Substitutions in an antibody Fv against a Trichostrongylus colubriformis SCP domain protein

The starting design was an antibody Fv modelled against an SCP domain-containing protein from Trichostrongylus colubriformis. All structures and outcomes here were computed, so every effect on binding is a prediction rather than a measurement.

Target sequence: MLLIVGVLAVFLTKTSAQDTNLQIDANTTTILMPELNSTFAKLNEKWGFKPIWDENITREALQEAIHQKSTMADFKILRKRAYMKSLRNETTMDKKVEKALRHRLMIAQTLPHHLPKFSHYGCNGIYNTTGRQDVLTVACLYRNNK

Starting design: VH: QVQLVQSGAEVKKPGSSVKVSCKASGGTFGGLPVSWVRQAPGQGLEWMGWILPEERYANYAQKFQGRVIITADESSNTAYMELNSLKSEDTAVYYCAKEDDDDYDDDDDDDDEYKEIWGQGTMVTVSS VL: DIVLTQTPLSLPVSLGDQASISCRSSQSVVDKDGENELHWYLQKPGQSPKLLIYKASNRYSGVPDRFSGSGSGTDFTLKISRVEAEDLGVYFCSQTLLPFPRTFGAGTKLELK

The predicted pose of the binder on its target:
């Protein structure tokens, strides 16, 4: 009976999908930014990168989340996770994103020659409900120069 | 559910090379590292290295640096470990392993569940 | 590198005994969230390792409650309250705080007297 999906999906598709020249079905796909910005920032601060957020890189991160390997960066994190539809609301989107990124960021900070101080980053993602399971796709892109 | 399926057993002569494959079946590697670990008969586990398959970035244990090459082919969901200049001491079962987190993070708890998937192992015997 | 030292290396038991295995880390395995990145595995002959306890004290799904893990920081213990025949094999601890390199304890063989 809960009809929480329709409002967010409608608003997101009119604004974000048309600006990026990407094919996104508003009824089945939720774009994570800008609502998740504070979550992405907290994760990048806590796990050692501390780069400066960049709006253009964040826009490219959406492209990467929709079409993997479609962007260039000095470093990338791409995570895909499946969720049972019956348990969709057992966790918040913030928690889903934290679980998707925390371990990969922790691993990345331990790489001996790939933990440079990247100057800029952007993160975004999509939550897609079309298949048998829901799929979260999250991308973070990191660059030494804009 | 993702499973890691490895190539079959091999018998090699000293000085030769071996290449073991590890295929992710029923899914993909999920953007997580794939590790290679070996176990000599009656011995403990020895980490050899790992790869981030999508980035194709590999790291090797110092002991194997210069002898091991770990690669991945994302289009086939397969990782490879090649060990060169084989010695009798390289006789071991070789495992691939990765963290599995595809479906188990759908509940709201504070202690994230941790899960690993291990391949079935590949026996490599080095003898003259 | 994080060195994991297991004791004992061999643990002969009778069925029904309590068993206790120690894993000591050369440095703390606590991550920035305060989680102990130390895990326990059982390996039976001819098989790959199977996860028993994750993050020091959490039983993995399907693991009987006779298995328990405890400890924090550098000192960790795996206990089996009543050993059964299916529990025989080699037990390893491993850490995931530093994946480069990932390290394992040498193993403890649980075997019948």
């Amino acid at each position: 009976m809960l009809l929480i999906v329709g409002v967010l999906a409608v608003f997101l598709t009119k604004t974000s999908a048309q600006d990026t020249n990407l094919q996104i079905d508003a009824n089945t796909t939720t774009i994570l930014m800008p609502e998740l910005n504070s979550t992405f920032a907290k994760l990048n601060e806590k796990w050692g990168f501390k780069p400066i957020w960049d709006e253009n890189i964040t826009r490219e991160a959406l492209q990467e989340a929709i079409h993997q390997k479609s962007t260039m960066a000095d470093f990338k994190i791409l995570r895909k996770r499946a969720y049972m539809k019956s348990l969709r609301n057992e966790t918040t989107m913030d928690k889903k994103v934290e679980k998707a990124l925390r371990h990969r960021l922790m691993i990345a900070q331990t790489l001996p020659h790939h933990l440079p101080k990247f100057s800029h980053y952007g993160c975004n993602g999509i939550y897609n409900t079309t298949g048998r399971q829901d799929v979260l796709t999250v991308a973070c892109l990191y660059r030494n120069n804009k | 559910q993702v499973q890691l399926v490895q190539s079959g057993a091999e018998v090699k002569k000293p000085g030769s090379s071996v290449k073991v494959s590890c295929k992710a079946s029923g899914g993909t590697f999920g953007g997580l590292p794939v590790s290679w670990v070996r176990q000599a008969p009656g011995q403990g586990l020895e980490w050899m290295g790992w790869i981030l398959p999508e980035e194709r970035y590999a790291n090797y244990a110092q002991k194997f640096q210069g002898r091991v090459i770990i690669t991945a082919d994302e289009s086939s969901n397969t990782a490879y470990m090649e060990l060169n200049s084989l010695k009798s001491e390289d006789t071991a079962v070789y495992y691939c392993a990765k963290e599995d987190d595809d479906d188990y993070d759908d509940d709201d708890d504070d202690d994230d569940e941790y899960k690993e998937i291990w391949g079935q192992g590949t026996m490599v015997t080095v003898s003259s | 590198d994080i060195v994991l030292t297991q004791t004992p290396l061999s643990l002969p038991v009778s069925l029904g005994d309590q068993a206790s295995i120690s894993c000591r880390s050369s440095q703390s395995v606590v991550d920035k969230d305060g989680e102990n990145e130390l895990h326990w595995y059982l390996q039976k002959p001819g098989q790959s390792p199977k996860l028993l306890i994750y993050k020091a004290s959490n039983r993995y799904s399907g693991v009987p409650d006779r298995f328990s893990g405890s400890g924090s920081g550098t000192d960790f213990t795996l206990k089996i309250s009543r050993v059964e025949a299916e529990d025989l094999g080699v037990y390893f601890c491993s850490q995931t705080l530093l994946p480069f390199p990932r390290t394992f304890g040498a193993g403890t063989k649980l075997e019948l007297k």

Residues are numbered sequentially along each chain. The Fv sat mainly against a helical, largely basic face of the target. In the acidic CDR-H3, heavy-chain Glu99 hydrogen-bonded to target His103, while Asp101 and Asp112 formed salt bridges with target Arg79 and Lys99, respectively. Light-chain Asp33 paired with target Lys46 and Arg102. Heavy-chain Pro33 rested on target Ile107, and light-chain Asp31 and Pro99 on target Met106 and Thr110. Each trial was compared with the parent, the best design up to that point.

The first trial made light-chain Glu35→Asp in CDR-L1, where the glutamate had no stable contact with the target. Predicted binding was essentially unchanged. Aspartate found no partner either, so shortening this acid probably mattered little.

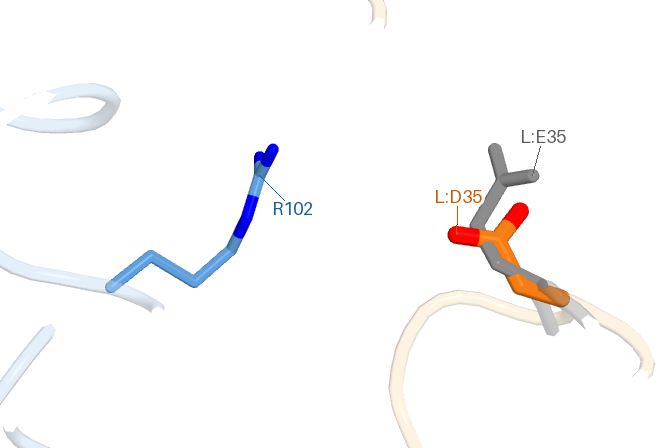
Light-chain Glu35→Asp near target Arg102, with the old side chain gray, the new one orange and target residues blue. In every panel, a dashed line is a polar contact in that particular model; the discussion ignores those that don't recur across predictions.

Light-chain Lys32→Gln replaced a CDR-L1 lysine that lay against target Trp47 and hydrogen-bonded to Gln109 and the Lys46 backbone. The variant matched the parent in silico. Glutamine gave up those contacts and settled on target Met106, while heavy-chain Tyr57 gained a hydrogen bond to target His114. The lysine's interactions appeared replaceable.

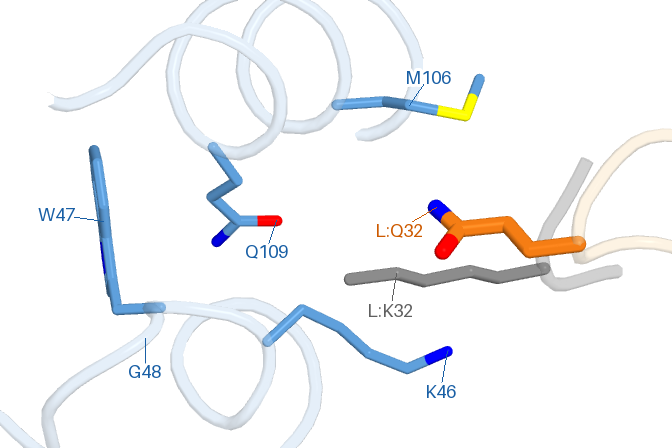
Light-chain Lys32→Gln with target Lys46, Trp47, Met106 and Gln109.

Next came light-chain Asp33→Glu. The aspartate bridged target Lys46 and Arg102 and packed against Trp47 and Arg102. This was neither a better nor a poorer predicted binder. Glutamate reproduced those contacts, suggesting that this basic patch accepted an acid of either length.

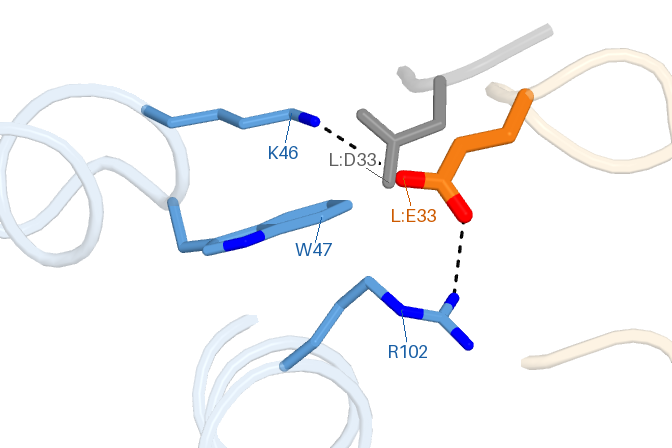
Light-chain Asp33→Glu with target Lys46, Trp47 and Arg102.

Light-chain Glu37→Arg reversed the charge of a CDR-L1 residue that only grazed target Met106. The prediction hardly moved. Arginine was just as loosely engaged, which may explain why its charge made little difference.

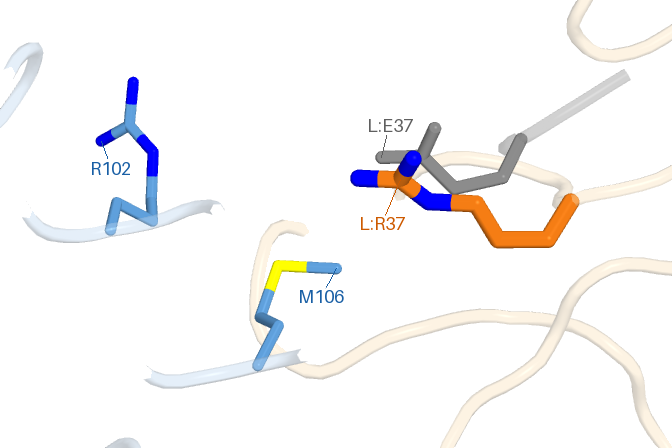
Light-chain Glu37→Arg with target Arg102 and Met106.

In CDR-H3, heavy-chain Asp103→Gly removed a side chain that brushed target Ala82. The design performed on a par with the parent in silico. Glycine lay loosely by target Arg81 and Ala82, and the salt bridge from heavy-chain Asp112 to target Lys99 disappeared. Neither that bridge nor the Asp103 side chain seemed essential.

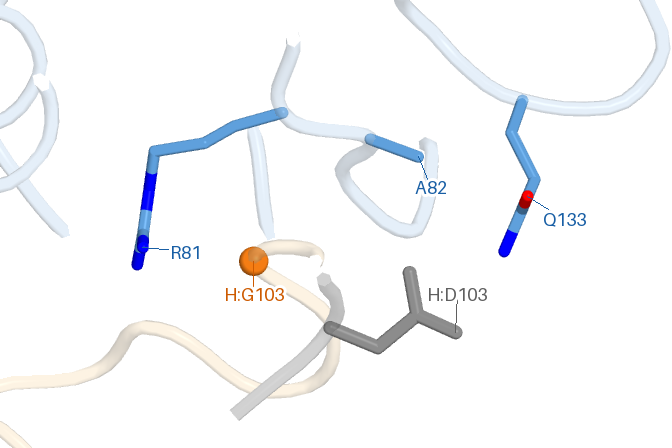
Heavy-chain Asp103→Gly with target Arg81, Ala82 and Gln133.

Heavy-chain Asp101→Lys changed the CDR-H3 residue that formed a salt bridge with target Arg79. The variant underperformed in silico. Lysine lost the bridge and made only glancing contact with target His103, and heavy-chain Asp112 also let go of target Lys99. The likely cost was exchanging an attractive pair for a positive charge on an arginine-rich surface.

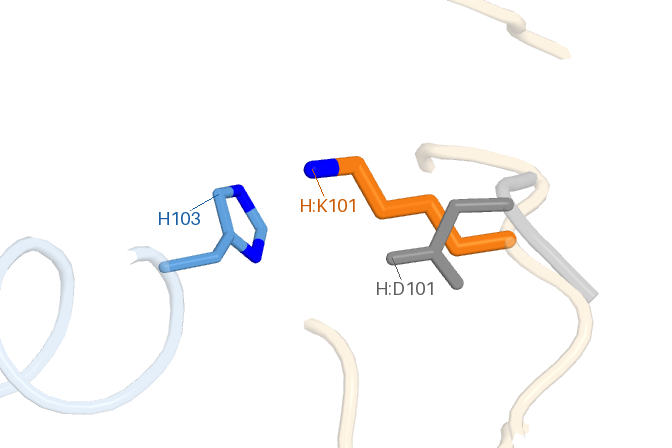
Heavy-chain Asp101→Lys with target His103, the old binder laid onto the new pose.

Nearby, heavy-chain Glu99→Ser shortened a residue that packed against target His103 and hydrogen-bonded to it. The result was a poorer predicted binder. Serine scarcely reached the histidine, and light-chain Asp33 lost its packing against target Arg102. Although serine can form hydrogen bonds, it probably lacked the reach, and perhaps the charge, that suited this site. The starting design remained the parent.

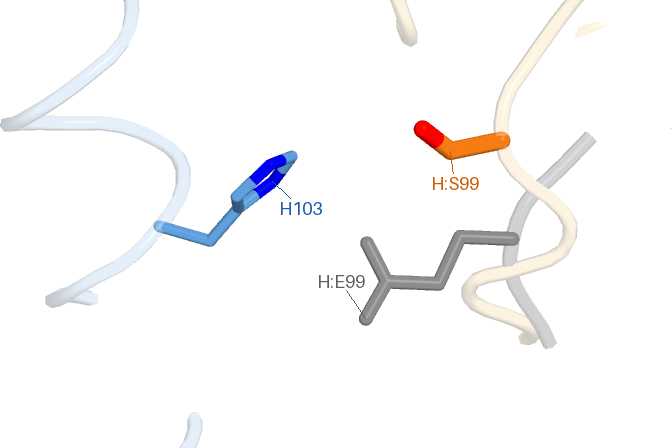
Heavy-chain Glu99→Ser with target His103.

Heavy-chain Glu55→Gln exchanged an acid for an amide in CDR-H2, where the glutamate had no lasting target contact. This design outperformed the parent in silico. Glutamine packed against target Phe75, and heavy-chain Leu52 met target Leu111, though light-chain Pro99 left target Thr110. A neutral amide pays less than a carboxylate to shed water, which plausibly helped beside this nonpolar patch. The Leu52 contact had also appeared in the first trial without benefit, so it was unlikely to be the whole explanation. Gln55 was carried forward in the new parent.

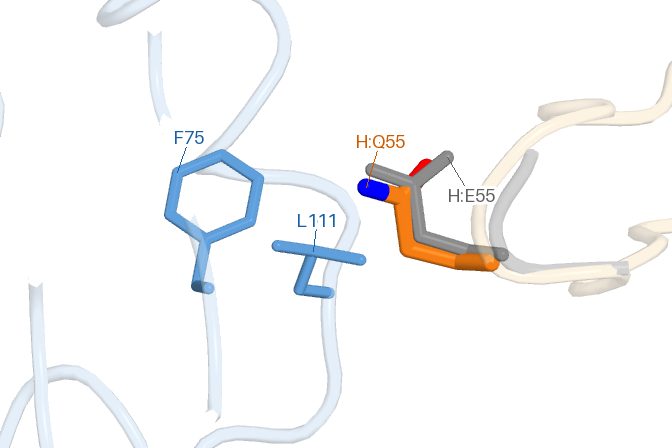
Heavy-chain Glu55→Gln with target Phe75 and Leu111, the old binder laid onto the new pose.

Heavy-chain Tyr104→Trp enlarged a CDR-H3 ring that rested on target Ala82, Met84 and Gln133 and hydrogen-bonded to Gln133. Predicted binding stayed level. Tryptophan covered the same residues without the hydrogen bond, and heavy-chain Asp102 lost a salt bridge to target Arg81. The larger ring apparently offered no net advantage.

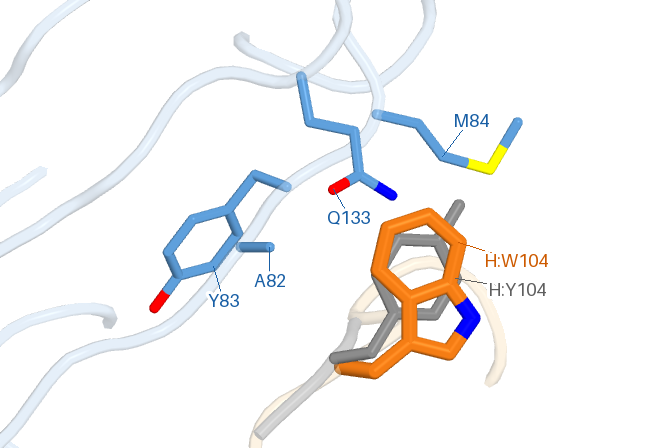
Heavy-chain Tyr104→Trp with target Ala82, Tyr83, Met84 and Gln133.

Heavy-chain Tyr104→Asp put a small acid in place of that same well-packed tyrosine. The variant was comparable to the parent in silico. Aspartate only skimmed target Ala82 and Gln133, while light-chain Pro99 regained target Thr110. Taken with the tryptophan result, this suggested that aromatic packing here contributed less than its appearance implied.

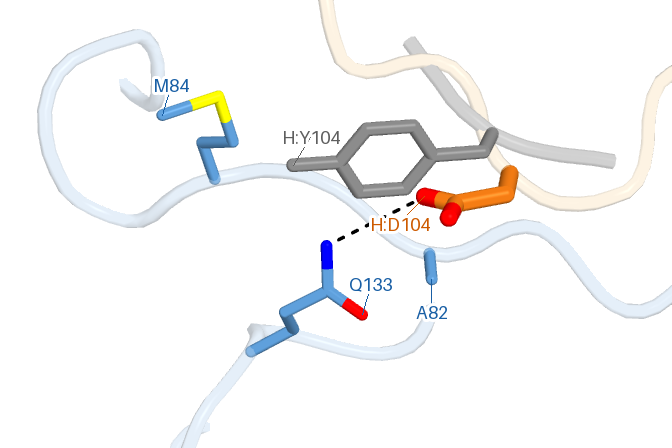
Heavy-chain Tyr104→Asp with target Ala82, Met84 and Gln133.

Heavy-chain Asp105→Asn neutralized a residue that packed against target Tyr83 and shared a backbone-to-backbone hydrogen bond with Ala82. No clear change in predicted binding followed. Asparagine held no stable target contact, and the bridge from heavy-chain Asp102 to target Arg81 was lost, while light-chain Pro99 met target Gln109. The contacts did not explain why these losses cost so little.

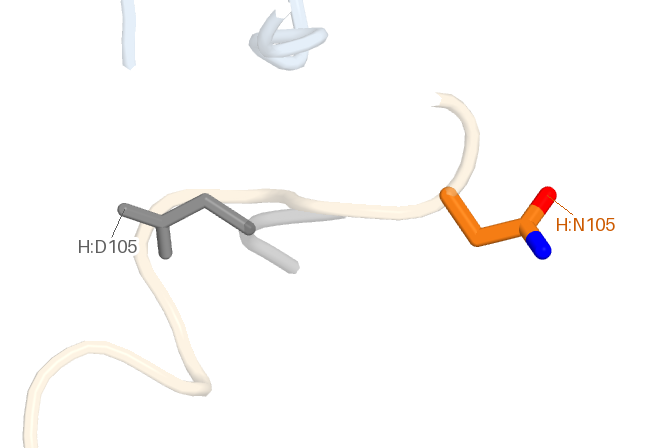
Heavy-chain Asp105→Asn, the old binder laid onto the new pose, with no target residue close enough to draw.

Back in CDR-H2, heavy-chain Tyr57→Asp replaced a ring in slight contact with target Thr110. It proved an equivalent predicted binder. Aspartate packed against target Leu111, His113 and His114 and hydrogen-bonded to both histidines, but heavy-chain Asp102 lost its bridge to target Arg81. That loss, or the cost of desolvating the acid, may have offset the new bonds.

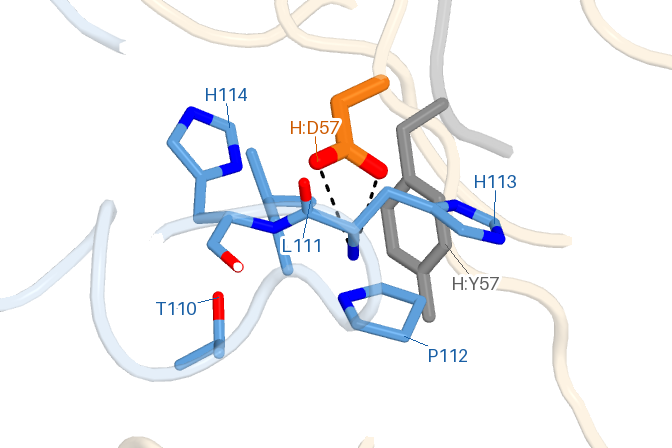
Heavy-chain Tyr57→Asp with target Thr110, Leu111, His113 and His114.

Heavy-chain Asp111→His altered a CDR-H3 residue at the fringe of target Lys99. In silico, the two designs were about even. Histidine stayed equally marginal, so the charge here was probably doing little.

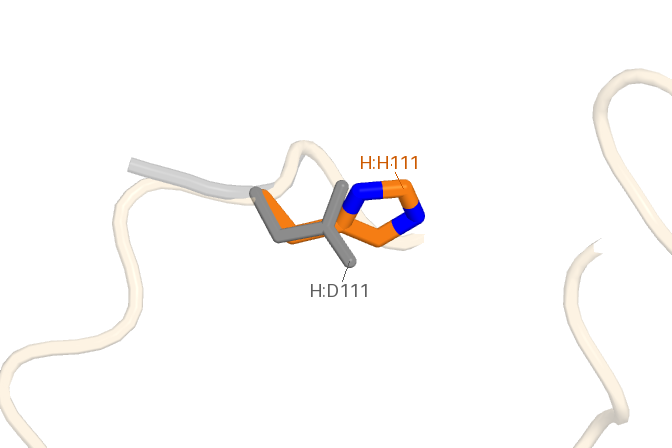
Heavy-chain Asp111→His, with no target residue close enough to draw.

Its neighbor was changed by heavy-chain Asp110→His, at a position with no persistent target contact. The variant kept pace with the parent in silico. Histidine also stayed clear of the target, consistent with a part of the loop outside the interface.

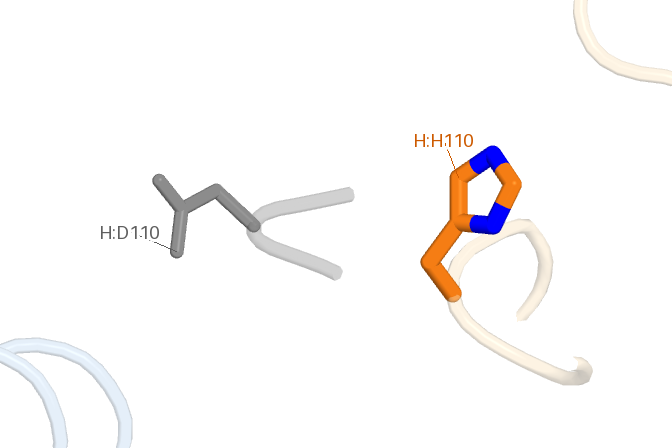
Heavy-chain Asp110→His, the old binder laid onto the new pose, with no target residue close enough to draw.

Heavy-chain Tyr57→Gln revisited the tyrosine that lightly touched target Thr110. Predicted binding was much the same. Glutamine lay against target Leu111 and hydrogen-bonded to His114, while heavy-chain Tyr104 lost its bond to target Gln133. As with aspartate, extra local contacts brought no net gain, suggesting a tolerant position.

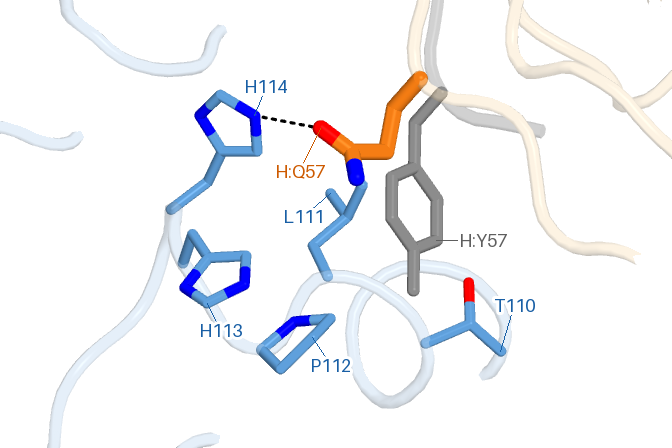
Heavy-chain Tyr57→Gln with target Thr110, Leu111, His113 and His114.

Heavy-chain Asp106→Asn removed the charge from a CDR-H3 residue resting on target Met84. The design neither outperformed nor underperformed in silico. Asparagine sat loosely by target Met84 and Leu87, and heavy-chain Asp107 picked up Leu87 as Asp102 lost target Arg81. The loop seemed able to trade contacts at little cost.

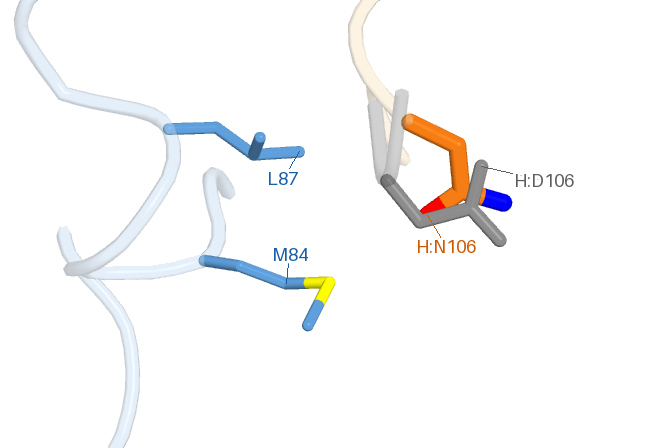
Heavy-chain Asp106→Asn with target Met84 and Leu87.

Heavy-chain Asp101→Glu lengthened an acid that, in the current parent, formed salt bridges with both target Arg79 and Arg104. The variant was a better predicted binder. Glutamate kept both bridges and also packed against both arginines. Heavy-chain Tyr57 and Asn59 gained hydrogen bonds to the backbones of target Asp74 and Thr110, respectively, while heavy-chain Asp102 lost its bridge to target Arg81 and Tyr104 its bond to target Gln133. The extra methylene probably allowed a closer fit while preserving the negative charge that lysine had reversed. Glu101 was kept.

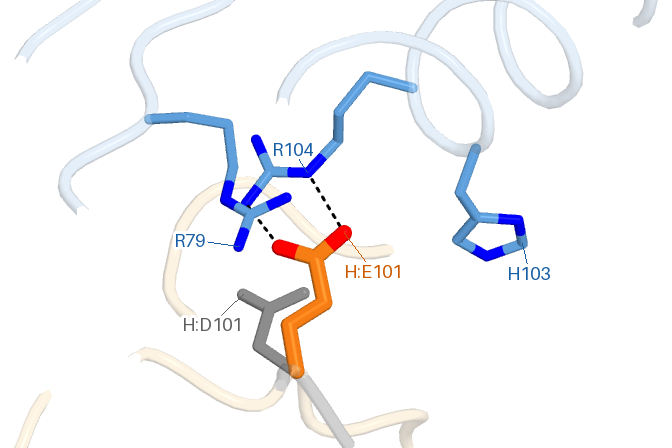
Heavy-chain Asp101→Glu with target Arg79, His103 and Arg104.

The best design overall therefore combined heavy-chain Glu55→Gln and Asp101→Glu. It was a far better predicted binder than the starting design, although its interface was modelled with only moderate confidence.

Final design: VH: QVQLVQSGAEVKKPGSSVKVSCKASGGTFGGLPVSWVRQAPGQGLEWMGWILPEQRYANYAQKFQGRVIITADESSNTAYMELNSLKSEDTAVYYCAKEDEDDYDDDDDDDDEYKEIWGQGTMVTVSS VL: DIVLTQTPLSLPVSLGDQASISCRSSQSVVDKDGENELHWYLQKPGQSPKLLIYKASNRYSGVPDRFSGSGSGTDFTLKISRVEAEDLGVYFCSQTLLPFPRTFGAGTKLELK

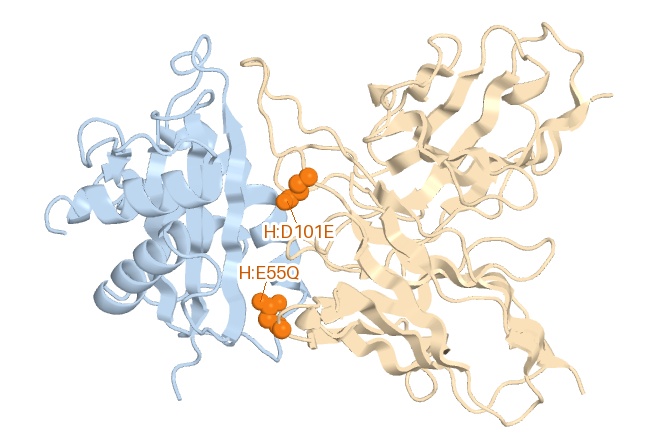
The whole final complex, with the target pale blue, the binder pale orange and side chains that differ from the start as orange spheres.

For this target, the predictions favor well-placed acids at the base of CDR-H3. Heavy-chain position 101 did best as glutamate, paired with target Arg79 and Arg104, and position 99 did better as glutamate than serine against target His103. Beside target Phe75, the preference at heavy-chain position 55 was for neutral glutamine. Light-chain position 33 accepted either acid against target Lys46 and Arg102, though no other chemistry was tried there. Heavy-chain Pro33, Trp50 and Leu52 and light-chain Leu98 and Pro99 supplied nonpolar cover for target Met106, Ile107, Thr110 and Leu111, but their importance was not tested.

The predictions argue against a positive charge at heavy-chain position 101, a short side chain at 99 and an unpaired acid at 55. They offer little reward for adding bulk at heavy-chain position 104 or polar contacts at 57, and they tolerated the loss of individual acids farther along CDR-H3. Negative charge was favored where it met a specific partner on the target.